The target is cellulose synthase from Acetobacter.

Target sequence: MEPVYCRAGSTLHFSGYPMKVIGMSLFLHELARSFDAQVGSVGRDRFLQDVGRQMAARLGLPPCQTLEMLEMEMNAALALLEWGHVTLAVDTLDKKLVLRHGGLPLVGSMGDPPGWWLVPALAGLYSAWLEQQPDSLSDARMNWSVEKNSEATHVVVLTYGH

Starting binder sequence: SAEKKLAKIFGQMIGTVARAREKGETDKAKVREILSPHMEEMREVAKSPELEPYAKNFAATALKYFETTYSNN

Here is the predicted structure of the unmutated complex.
């Protein structure tokens, strides 16, 4: 496999292991500390969504012609963030894009489920990335839910559409 | 709002670091240089009386972490 999910070329992943994004470690560690347990609020979630959107502004995606290309570009960027991976699918019945995200870092006990406080930031990131694409939907909304299982890897299911 | 400014600065810092690492930059001093204008902007926003307590704590904690992580100390 070509190193990393980054299509721009050489890669930190190719060198044997991904170099840690120092901002990623700071983001996870310091956010957990600053959002002491049980300070759940709409304000906090909105703040995190805004963080995610601004990350996308700096780590943008190229225009993608296919869902496969979009998935590939998203995964390359997610690898740089060490935020896991995504699989994209279309729900033709509801006319929505479904994003199944695995491997999101879990830190602390904040969020629902506990430790999943980063999901609003992920939602903001994906929303902004999708808005960058040529055929972006106006007024689309991002919704999400967490799929728990007995394995160590939990999945966040996000849906984007009307 | 002051929270929106803080989110903008922090999100830009994270994305910028990721992009720098994509291009192979591993030197902590170079990363500190790239982040320095953003950190100064965050210090100014952190002084805003309009920030909610959680956001002030976030800003202070993030600044301390960046200073420690990319310091020459």
């Amino acid at each position: 496999m070509e190193p990393v999910y980054c299509r721009a070329g050489s890669t930190l992943h190719f060198s044997g292991y991904p170099m840690k994004v120092i901002g990623m470690s700071l983001f996870l560690h310091e956010l957990a500390r600053s959002f002491d347990a049980q300070v759940g609020s709409v304000g906090r979630d909105r703040f995190l969504q805004d963080v995610g959107r601004q990350m996308a502004a700096r780590l943008g995606l190229p225009p993608c012609q296919t869902l496969e290309m979009l998935e590939m570009e998203m995964n390359a960027a997610l690898a740089l963030l060490e935020w896991g991976h995504v699989t994209l699918a279309v729900d033709t019945l509801d006319k929505k894009l479904v994003l199944r995200h695995g491997g999101l870092p879990l830190v602390g006990s904040m969020g629902d489920p506990p430790g999943w406080w980063l999901v609003p930031a992920l939602a903001g990131l994906y929303s902004a990335w999708l808005e960058q694409q040529p055929d972006s939907l106006s007024d689309a909304r991002m919704n999400w839910s967490v799929e728990k299982n007995s394995e160590a890897t939990h999945v966040v299911v996000l849906t984007y559409g009307h | 709002s002051a929270e929106k400014k803080l989110a903008k600065i922090f999100g830009q810092m994270i994305g910028t670091v990721a992009r720098a690492r994509e291009k192979g930059e591993t030197d902590k001093a170079k990363v500190r240089e790239i982040l320095s204008p953003h950190m100064e902007e965050m210090r100014e926003v952190a002084k805003s009386p309009e920030l909610e307590p959680y956001a002030k704590n976030f800003a202070a904690t993030a600044l301390k972490y960046f200073e420690t992580t990319y310091s020459n100390n």

Every structure and binding outcome here is a computed prediction rather than a measurement.

## Trial 1: Position 7

Problem: Classify the predicted effect of changing the binder's alanine 7 to isoleucine: is binding increased, decreased or unchanged?

Solution: Decreased, by a large predicted margin. Ala7, in the binder's first helix, sits against the target's Phe47, Asp50 and Val51. With isoleucine, no reliable complex emerges, which suggests too little room for a branched side chain. The starting design remains the baseline.

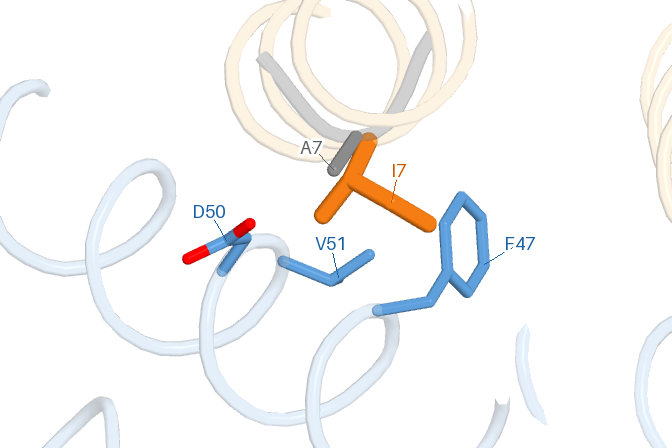
Alanine 7 to isoleucine, overlaid on the baseline pose, with the old side chain gray, the new one orange, and target Phe47, Asp50 and Val51 blue. In every panel, a dashed line is a polar contact in that particular model; the discussion ignores those that don't recur across predictions.

## Trial 2: Positions 6 and 65

Problem: Does changing the binder's leucine 6 to methionine and tyrosine 65 to phenylalanine weaken or strengthen predicted binding?

Solution: It weakens predicted binding. Binder Leu6 touches target Phe47, while binder Tyr65, in the third helix, lies against target Leu26 and Glu30. The variant cannot be placed with confidence. The more flexible methionine, the missing hydroxyl or both could be responsible, and neither substitution is kept.

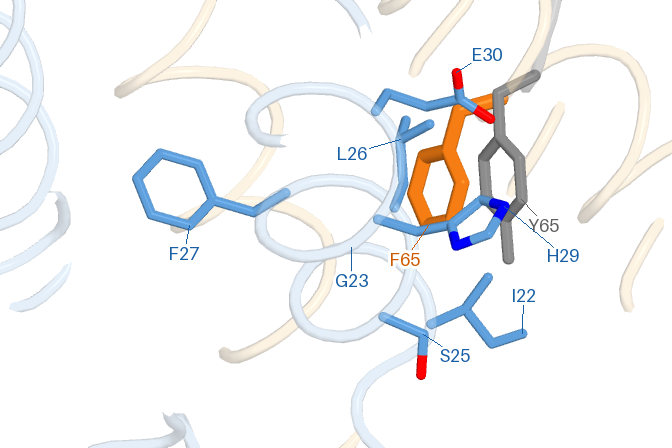
Tyrosine 65 to phenylalanine, overlaid on the baseline pose near target Leu26, Phe27 and Glu30.

## Trial 3: Position 61

Problem: Does changing threonine 61 to asparagine render the binder less effective in the prediction?

Solution: Yes, it is predicted to be far less effective. Thr61, in the binder's third helix, rests against target Glu30, and the variant has no dependable binding pose. Asparagine lacks threonine's methyl group and may be too polar to pack here. Threonine stays.

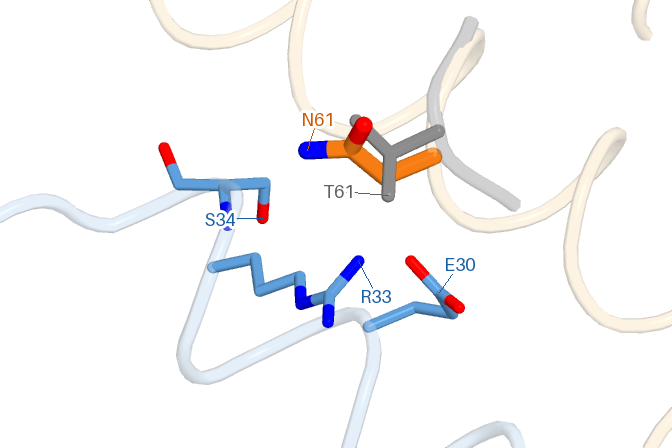
Threonine 61 to asparagine, overlaid on the baseline pose near target Glu30, Arg33 and Ser34.

## Trial 4: Position 15

Problem: Is predicted binding increased, decreased or unchanged on changing the binder's glycine 15 to glutamate?

Solution: Predicted binding is sharply decreased. Gly15, in the binder's first helix, only grazes target Met55 and Arg58. Glutamate could in principle pair with that arginine, yet no convincing complex forms. Glycine, which is retained, probably allows a close approach that a long, charged side chain blocks.

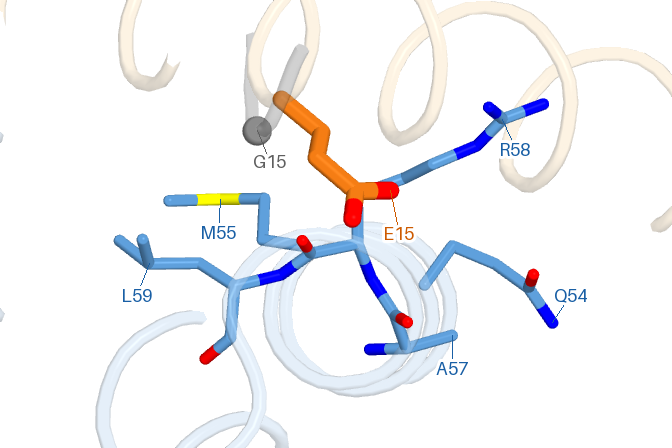
Glycine 15 to glutamate, overlaid on the baseline pose near target Met55, Arg58 and Leu59.

## Trial 5: Position 54

Problem: Does changing the binder's tyrosine 54 to glutamate weaken or strengthen modelled binding?

Solution: It greatly weakens modelled binding. Tyr54, in the binder's third helix, lies against target Phe35 and Phe47 and hydrogen bonds to the backbone of target Gly43. The variant's placement is uncertain, but a carboxylate is probably a poor replacement for a ring beside two phenylalanines. The baseline stands.

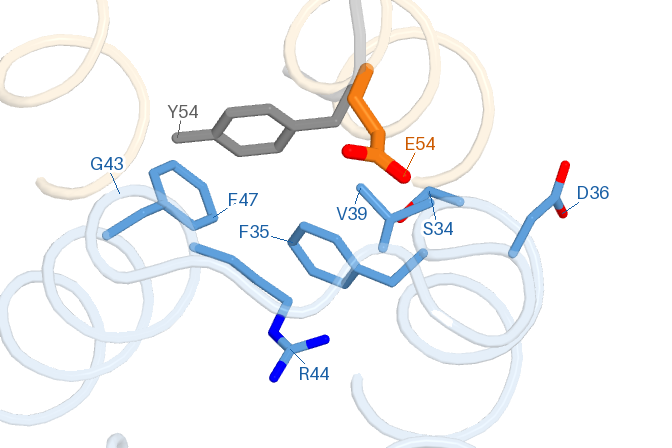
Tyrosine 54 to glutamate, overlaid on the baseline pose near target Phe35, Gly43 and Phe47.

## Trial 6: Position 7

Problem: Is changing alanine 7 to lysine expected to render the binder less effective?

Solution: Yes, much less effective in the prediction. Alanine fits against target Phe47, Asp50 and Val51, whereas lysine yields no trustworthy pose despite the nearby negative charge. Taken with the isoleucine result, this points to a size limit, and alanine stays.

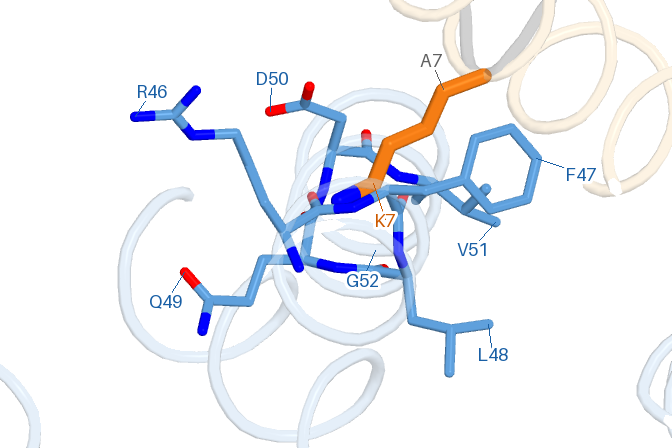
Alanine 7 to lysine, overlaid on the baseline pose near target Phe47, Asp50 and Val51.

## Trial 7: Position 58

Problem: Classify predicted binding as increased, decreased or unchanged after changing the binder's phenylalanine 58 to tyrosine.

Solution: Decreased, and the predicted loss is large. Phe58, in the binder's third helix, nestles among target Leu31, Phe35 and Phe47. Tyrosine adds only a hydroxyl, yet the complex becomes unreliable. That polar group may be crowded or lack a hydrogen-bond partner in this oily patch. Phenylalanine is retained.

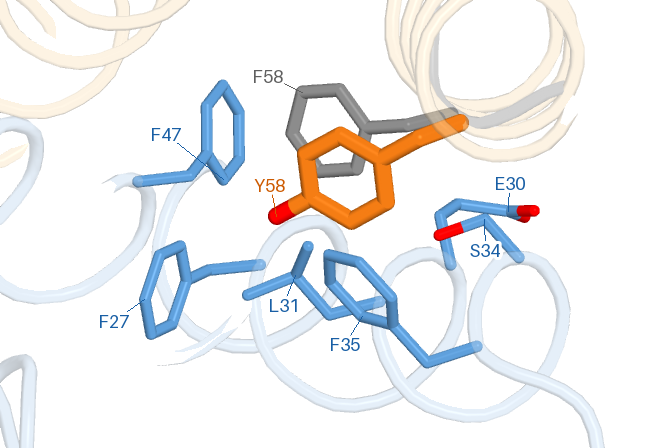
Phenylalanine 58 to tyrosine, overlaid on the baseline pose near target Leu31, Phe35 and Phe47.

## Trial 8: Position 16

Problem: Does changing the binder's threonine 16 to serine weaken or strengthen predicted binding?

Solution: It strengthens predicted binding. At this first-helix position, both residues merely brush target Arg58. Elsewhere, binder Ala18 gains contact with target Leu81, and binder Ile14 loses contact with target Phe27. Removing the methyl group may let the helix settle differently, though the contacts do not clearly explain the gain. Ser16 enters the baseline.

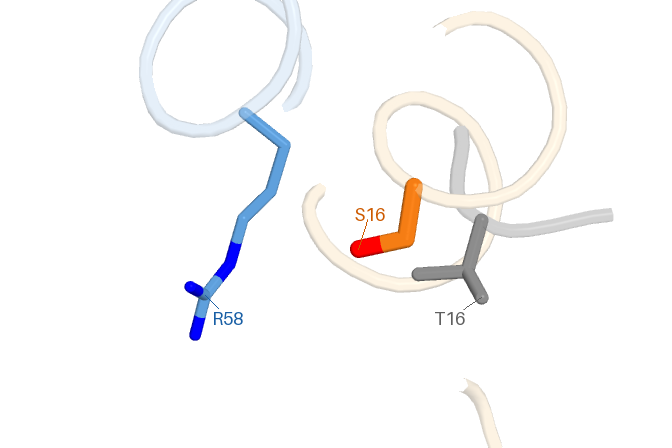
Threonine 16 to serine, beside target Arg58.

## Trial 9: Position 61

Problem: Does changing threonine 61 to phenylalanine make the binder less effective, as modelled?

Solution: Yes, modelled binding is far poorer. In the current baseline, binder Thr61 touches target Leu31. A ring might seem to suit a leucine neighbour, but no credible pose results. Since asparagine also fares badly, the site seems to prefer threonine's compact, branched shape, and the baseline keeps it.

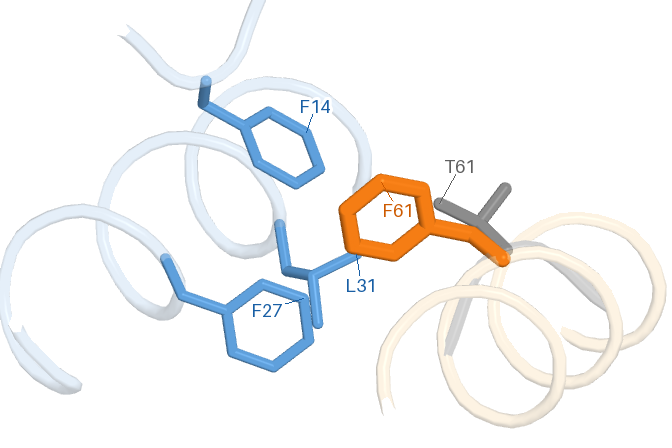
Threonine 61 to phenylalanine, overlaid on the baseline pose near target Phe14, Phe27 and Leu31.

## Trial 10: Position 38

Problem: Does changing the binder's histidine 38 to lysine leave predicted binding increased, decreased or unchanged?

Solution: Predicted binding is greatly decreased. His38, in the binder's second helix, makes only glancing contact with target Arg58, and the lysine variant cannot be positioned reliably. Repulsion between positive charges is a possible cause, although so slight a contact is thin evidence. The substitution is dropped.

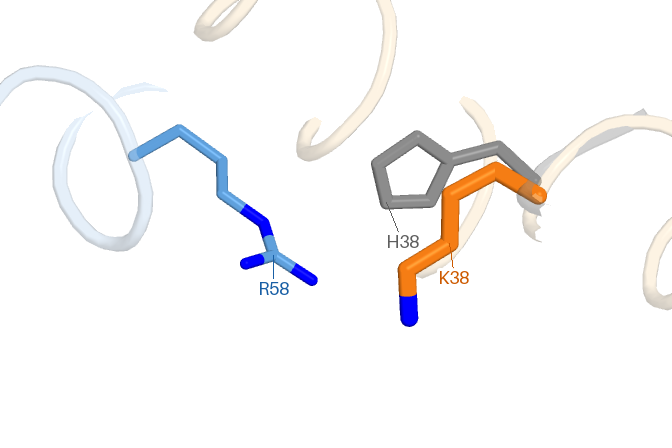
Histidine 38 to lysine, overlaid on the baseline pose near target Arg58.

## Trial 11: Positions 38 and 54

Problem: Does changing the binder's histidine 38 to tyrosine and tyrosine 54 to phenylalanine weaken or strengthen computed binding?

Solution: It severely weakens computed binding. Binder His38 skims target Arg58, and binder Tyr54 now lies against target Phe35, Gln38 and Val39. The variant has no well-defined placement, and the effect of a larger ring at 38 cannot be separated from that of losing the hydroxyl at 54. Neither is carried forward.

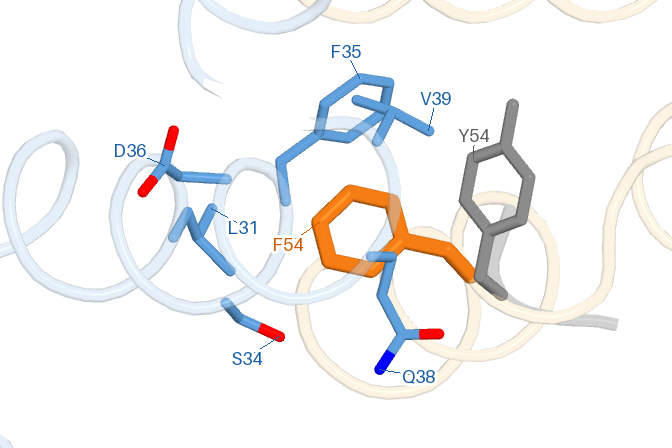
Tyrosine 54 to phenylalanine, overlaid on the baseline pose near target Phe35, Gln38 and Val39.

## Trial 12: Position 22

Problem: Is changing glutamate 22 to arginine predicted to render the binder less effective?

Solution: No, it is predicted to be far more effective. Glu22, in the binder's first helix, touches target Leu80. Arginine keeps that contact, adds target Leu59 and hydrogen bonds to the backbone of target Gly60. Its long stem and hydrogen-donating tip plausibly suit a loop offering both a leucine and a backbone carbonyl.

Nearby, binder Ser16 gains a hydrogen bond to target Arg58, and binder Ala18 meets target Leu80, although binder Arg19 comes close to the like charge of target Arg58. Arg22 joins the baseline.

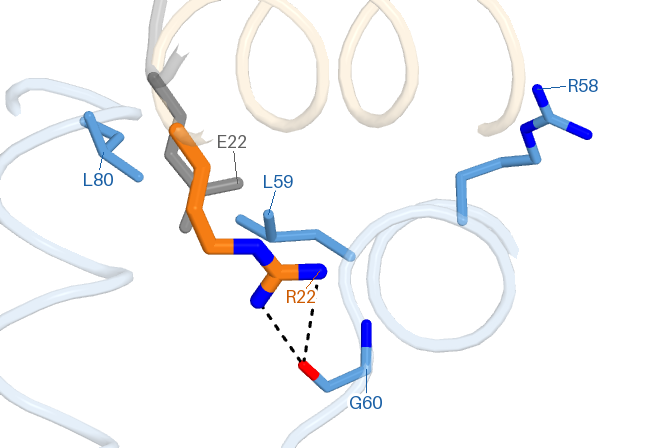
Glutamate 22 to arginine, with target Arg58, Leu59, Gly60 and Leu80.

## Trial 13: Position 19

Problem: Classify the effect of changing the binder's arginine 19 to leucine on predicted binding: increased, decreased or unchanged?

Solution: Essentially unchanged in the prediction. This first-helix substitution removes a positive charge near target Arg58 and adds nonpolar contact with target Leu59. Both look helpful, so the contacts do not explain the flat result; perhaps the repulsion costs little. The baseline keeps Arg19.

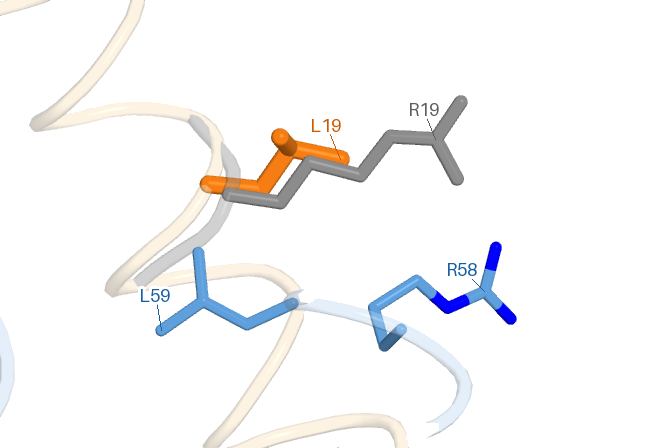
Arginine 19 to leucine, with target Arg58 and Leu59.

## Trial 14: Position 57

Problem: Does changing the binder's asparagine 57 to tyrosine weaken or strengthen predicted binding?

Solution: It weakens predicted binding by a wide margin. Asn57, in the binder's third helix, lightly touches target Ser34 and Gln38. Tyrosine presses against that serine, while binder Leu6 loses its packing with target Phe47. The bulky ring may disturb the fit elsewhere, so added local contact need not help. Asparagine stays.

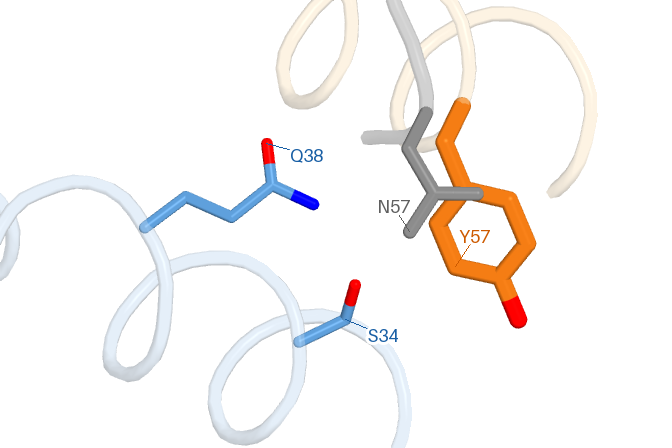
Asparagine 57 to tyrosine, with target Ser34 and Gln38.

## Trial 15: Position 54

Problem: Does changing tyrosine 54 to isoleucine render the binder less effective in the model?

Solution: Yes, less effective as modelled. Tyrosine contacts target Phe35, Gln38 and Val39, and its backbone hydrogen bonds to that glutamine. Isoleucine retains only the packing against Gln38. Binder Phe10 gains contact with target Leu28, but binder Ser16 loses its hydrogen bond to target Arg58. Hydrophobic character alone apparently cannot replace tyrosine's reach, and the baseline holds.

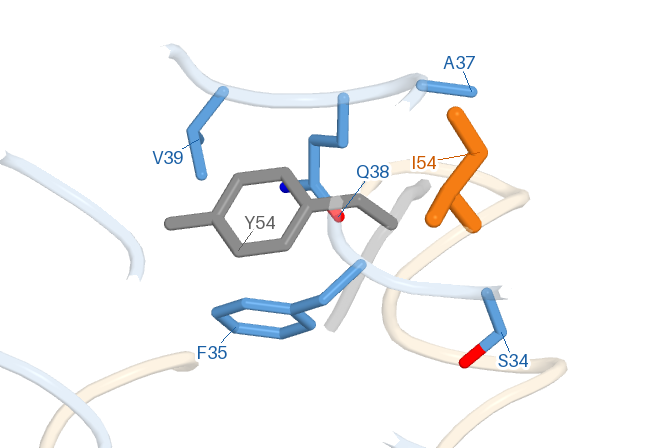
Tyrosine 54 to isoleucine, with target Phe35, Gln38 and Val39.

## Trial 16: Position 62

Problem: Is computed binding increased, decreased or unchanged by changing the binder's alanine 62 to tyrosine?

Solution: Computed binding is steeply decreased. Ala62, in the binder's third helix, just reaches target Phe27. With tyrosine, no dependable arrangement of the two proteins emerges, probably because the ring needs more space than is available. Alanine remains.

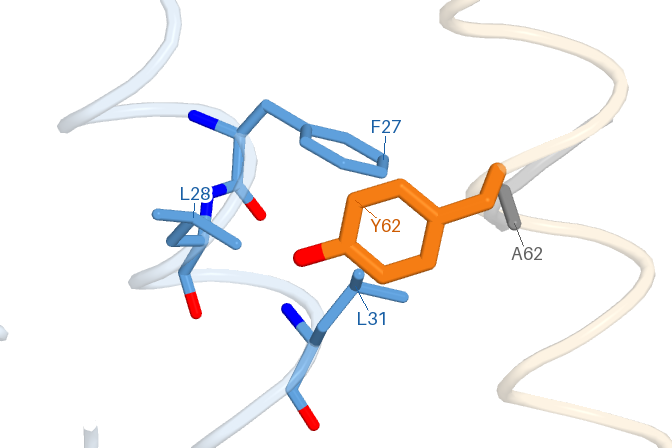
Alanine 62 to tyrosine, overlaid on the baseline pose near target Phe27, Leu28 and Leu31.

## Trial 17: Positions 21 and 38

Problem: Does changing the binder's arginine 21 to alanine and histidine 38 to leucine weaken or strengthen predicted binding?

Solution: It strengthens predicted binding. Arg21, in the binder's first helix, forms a salt bridge with target Glu82 and a hydrogen bond to the backbone of target Leu80. Alanine gives up both and scarcely reaches that leucine. Binder His38 has no consistent target contact in this baseline, whereas Leu38 rests against target Arg58, perhaps along its nonpolar stem.

Binder Ala7 and Phe10 gain packing with target Val51 and Leu28, respectively, and binder Gln12 gains a hydrogen bond to target Gln54. Binder Ala18 loses contact with target Leu80. The gains seem to outweigh the losses, but neither substitution can be credited alone. Both enter the baseline.

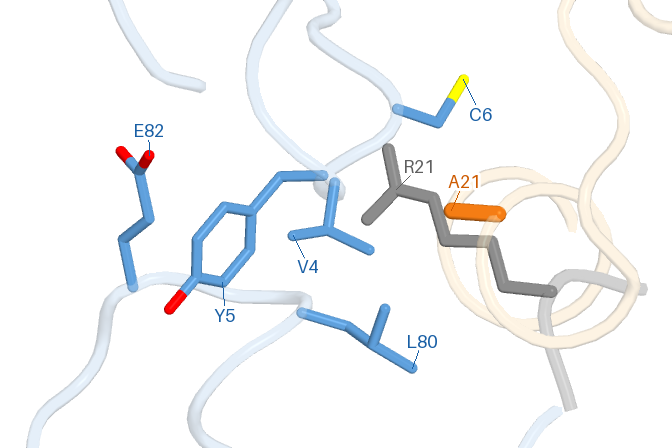
Arginine 21 to alanine, with target Leu80 and Glu82.

## Trial 18: Position 6

Problem: Is changing leucine 6 to alanine expected to render the binder less effective?

Solution: Yes, it is expected to be less effective. Either residue makes only faint contact with target Phe47, but with alanine the binder shifts. Its Phe10, Gln12 and Tyr65 lose packing against target Leu28, Gln54 and Met24, respectively. Leucine may help seat the first helix, and it is retained.

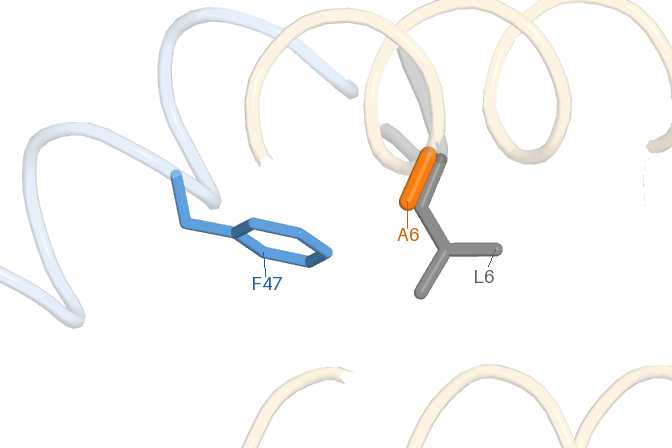
Leucine 6 to alanine, beside target Phe47.

## The resulting design

The best design is the baseline from trial 17. It combines threonine 16 to serine, arginine 21 to alanine, glutamate 22 to arginine and histidine 38 to leucine. Its interface is modelled with confidence, and it is predicted to bind far better than the starting design.

Final binder sequence: SAEKKLAKIFGQMIGSVARAARKGETDKAKVREILSPLMEEMREVAKSPELEPYAKNFAATALKYFETTYSNN

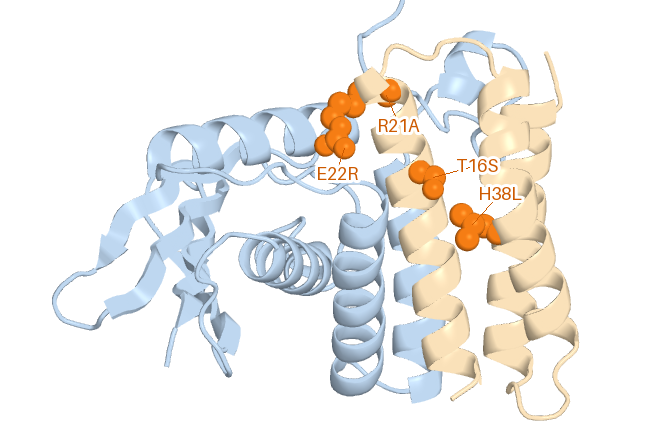
The whole final complex, with the target pale blue, the binder pale orange and the side chains that differ from the start as orange spheres.

## What this target wants

The predictions favor a largely nonpolar interface carried by the binder's first and third helices. Binder Phe10 and Phe58 together cover target Phe27, Leu28, Leu31, Phe35, Phe47 and Val51, while binder Ile14, Tyr65 and Phe66 gather around target Met24. Among the residues tried, the preferred ones are phenylalanine at binder position 58, tyrosine at 54, compact threonine at 61 and leucine at 6.

Around target Arg58 and the adjoining loop, the predictions favor hydrogen bonds combined with packing. Binder Gln12 and Ser16 offer that arginine neutral polar partners, and binder Leu38, supported only in combination with Ala21, lies against it. Arginine at binder position 22 reaches target Leu59, Leu80 and the Gly60 backbone.

The predictions disfavor added bulk at binder positions 7, 15, 57, 61 and 62, a hydroxyl on the ring at 58, glutamate at 54 and lysine at 38. On this target, a light contact does not imply spare room, and a nearby opposite charge is not reason enough to replace a small residue with a long one.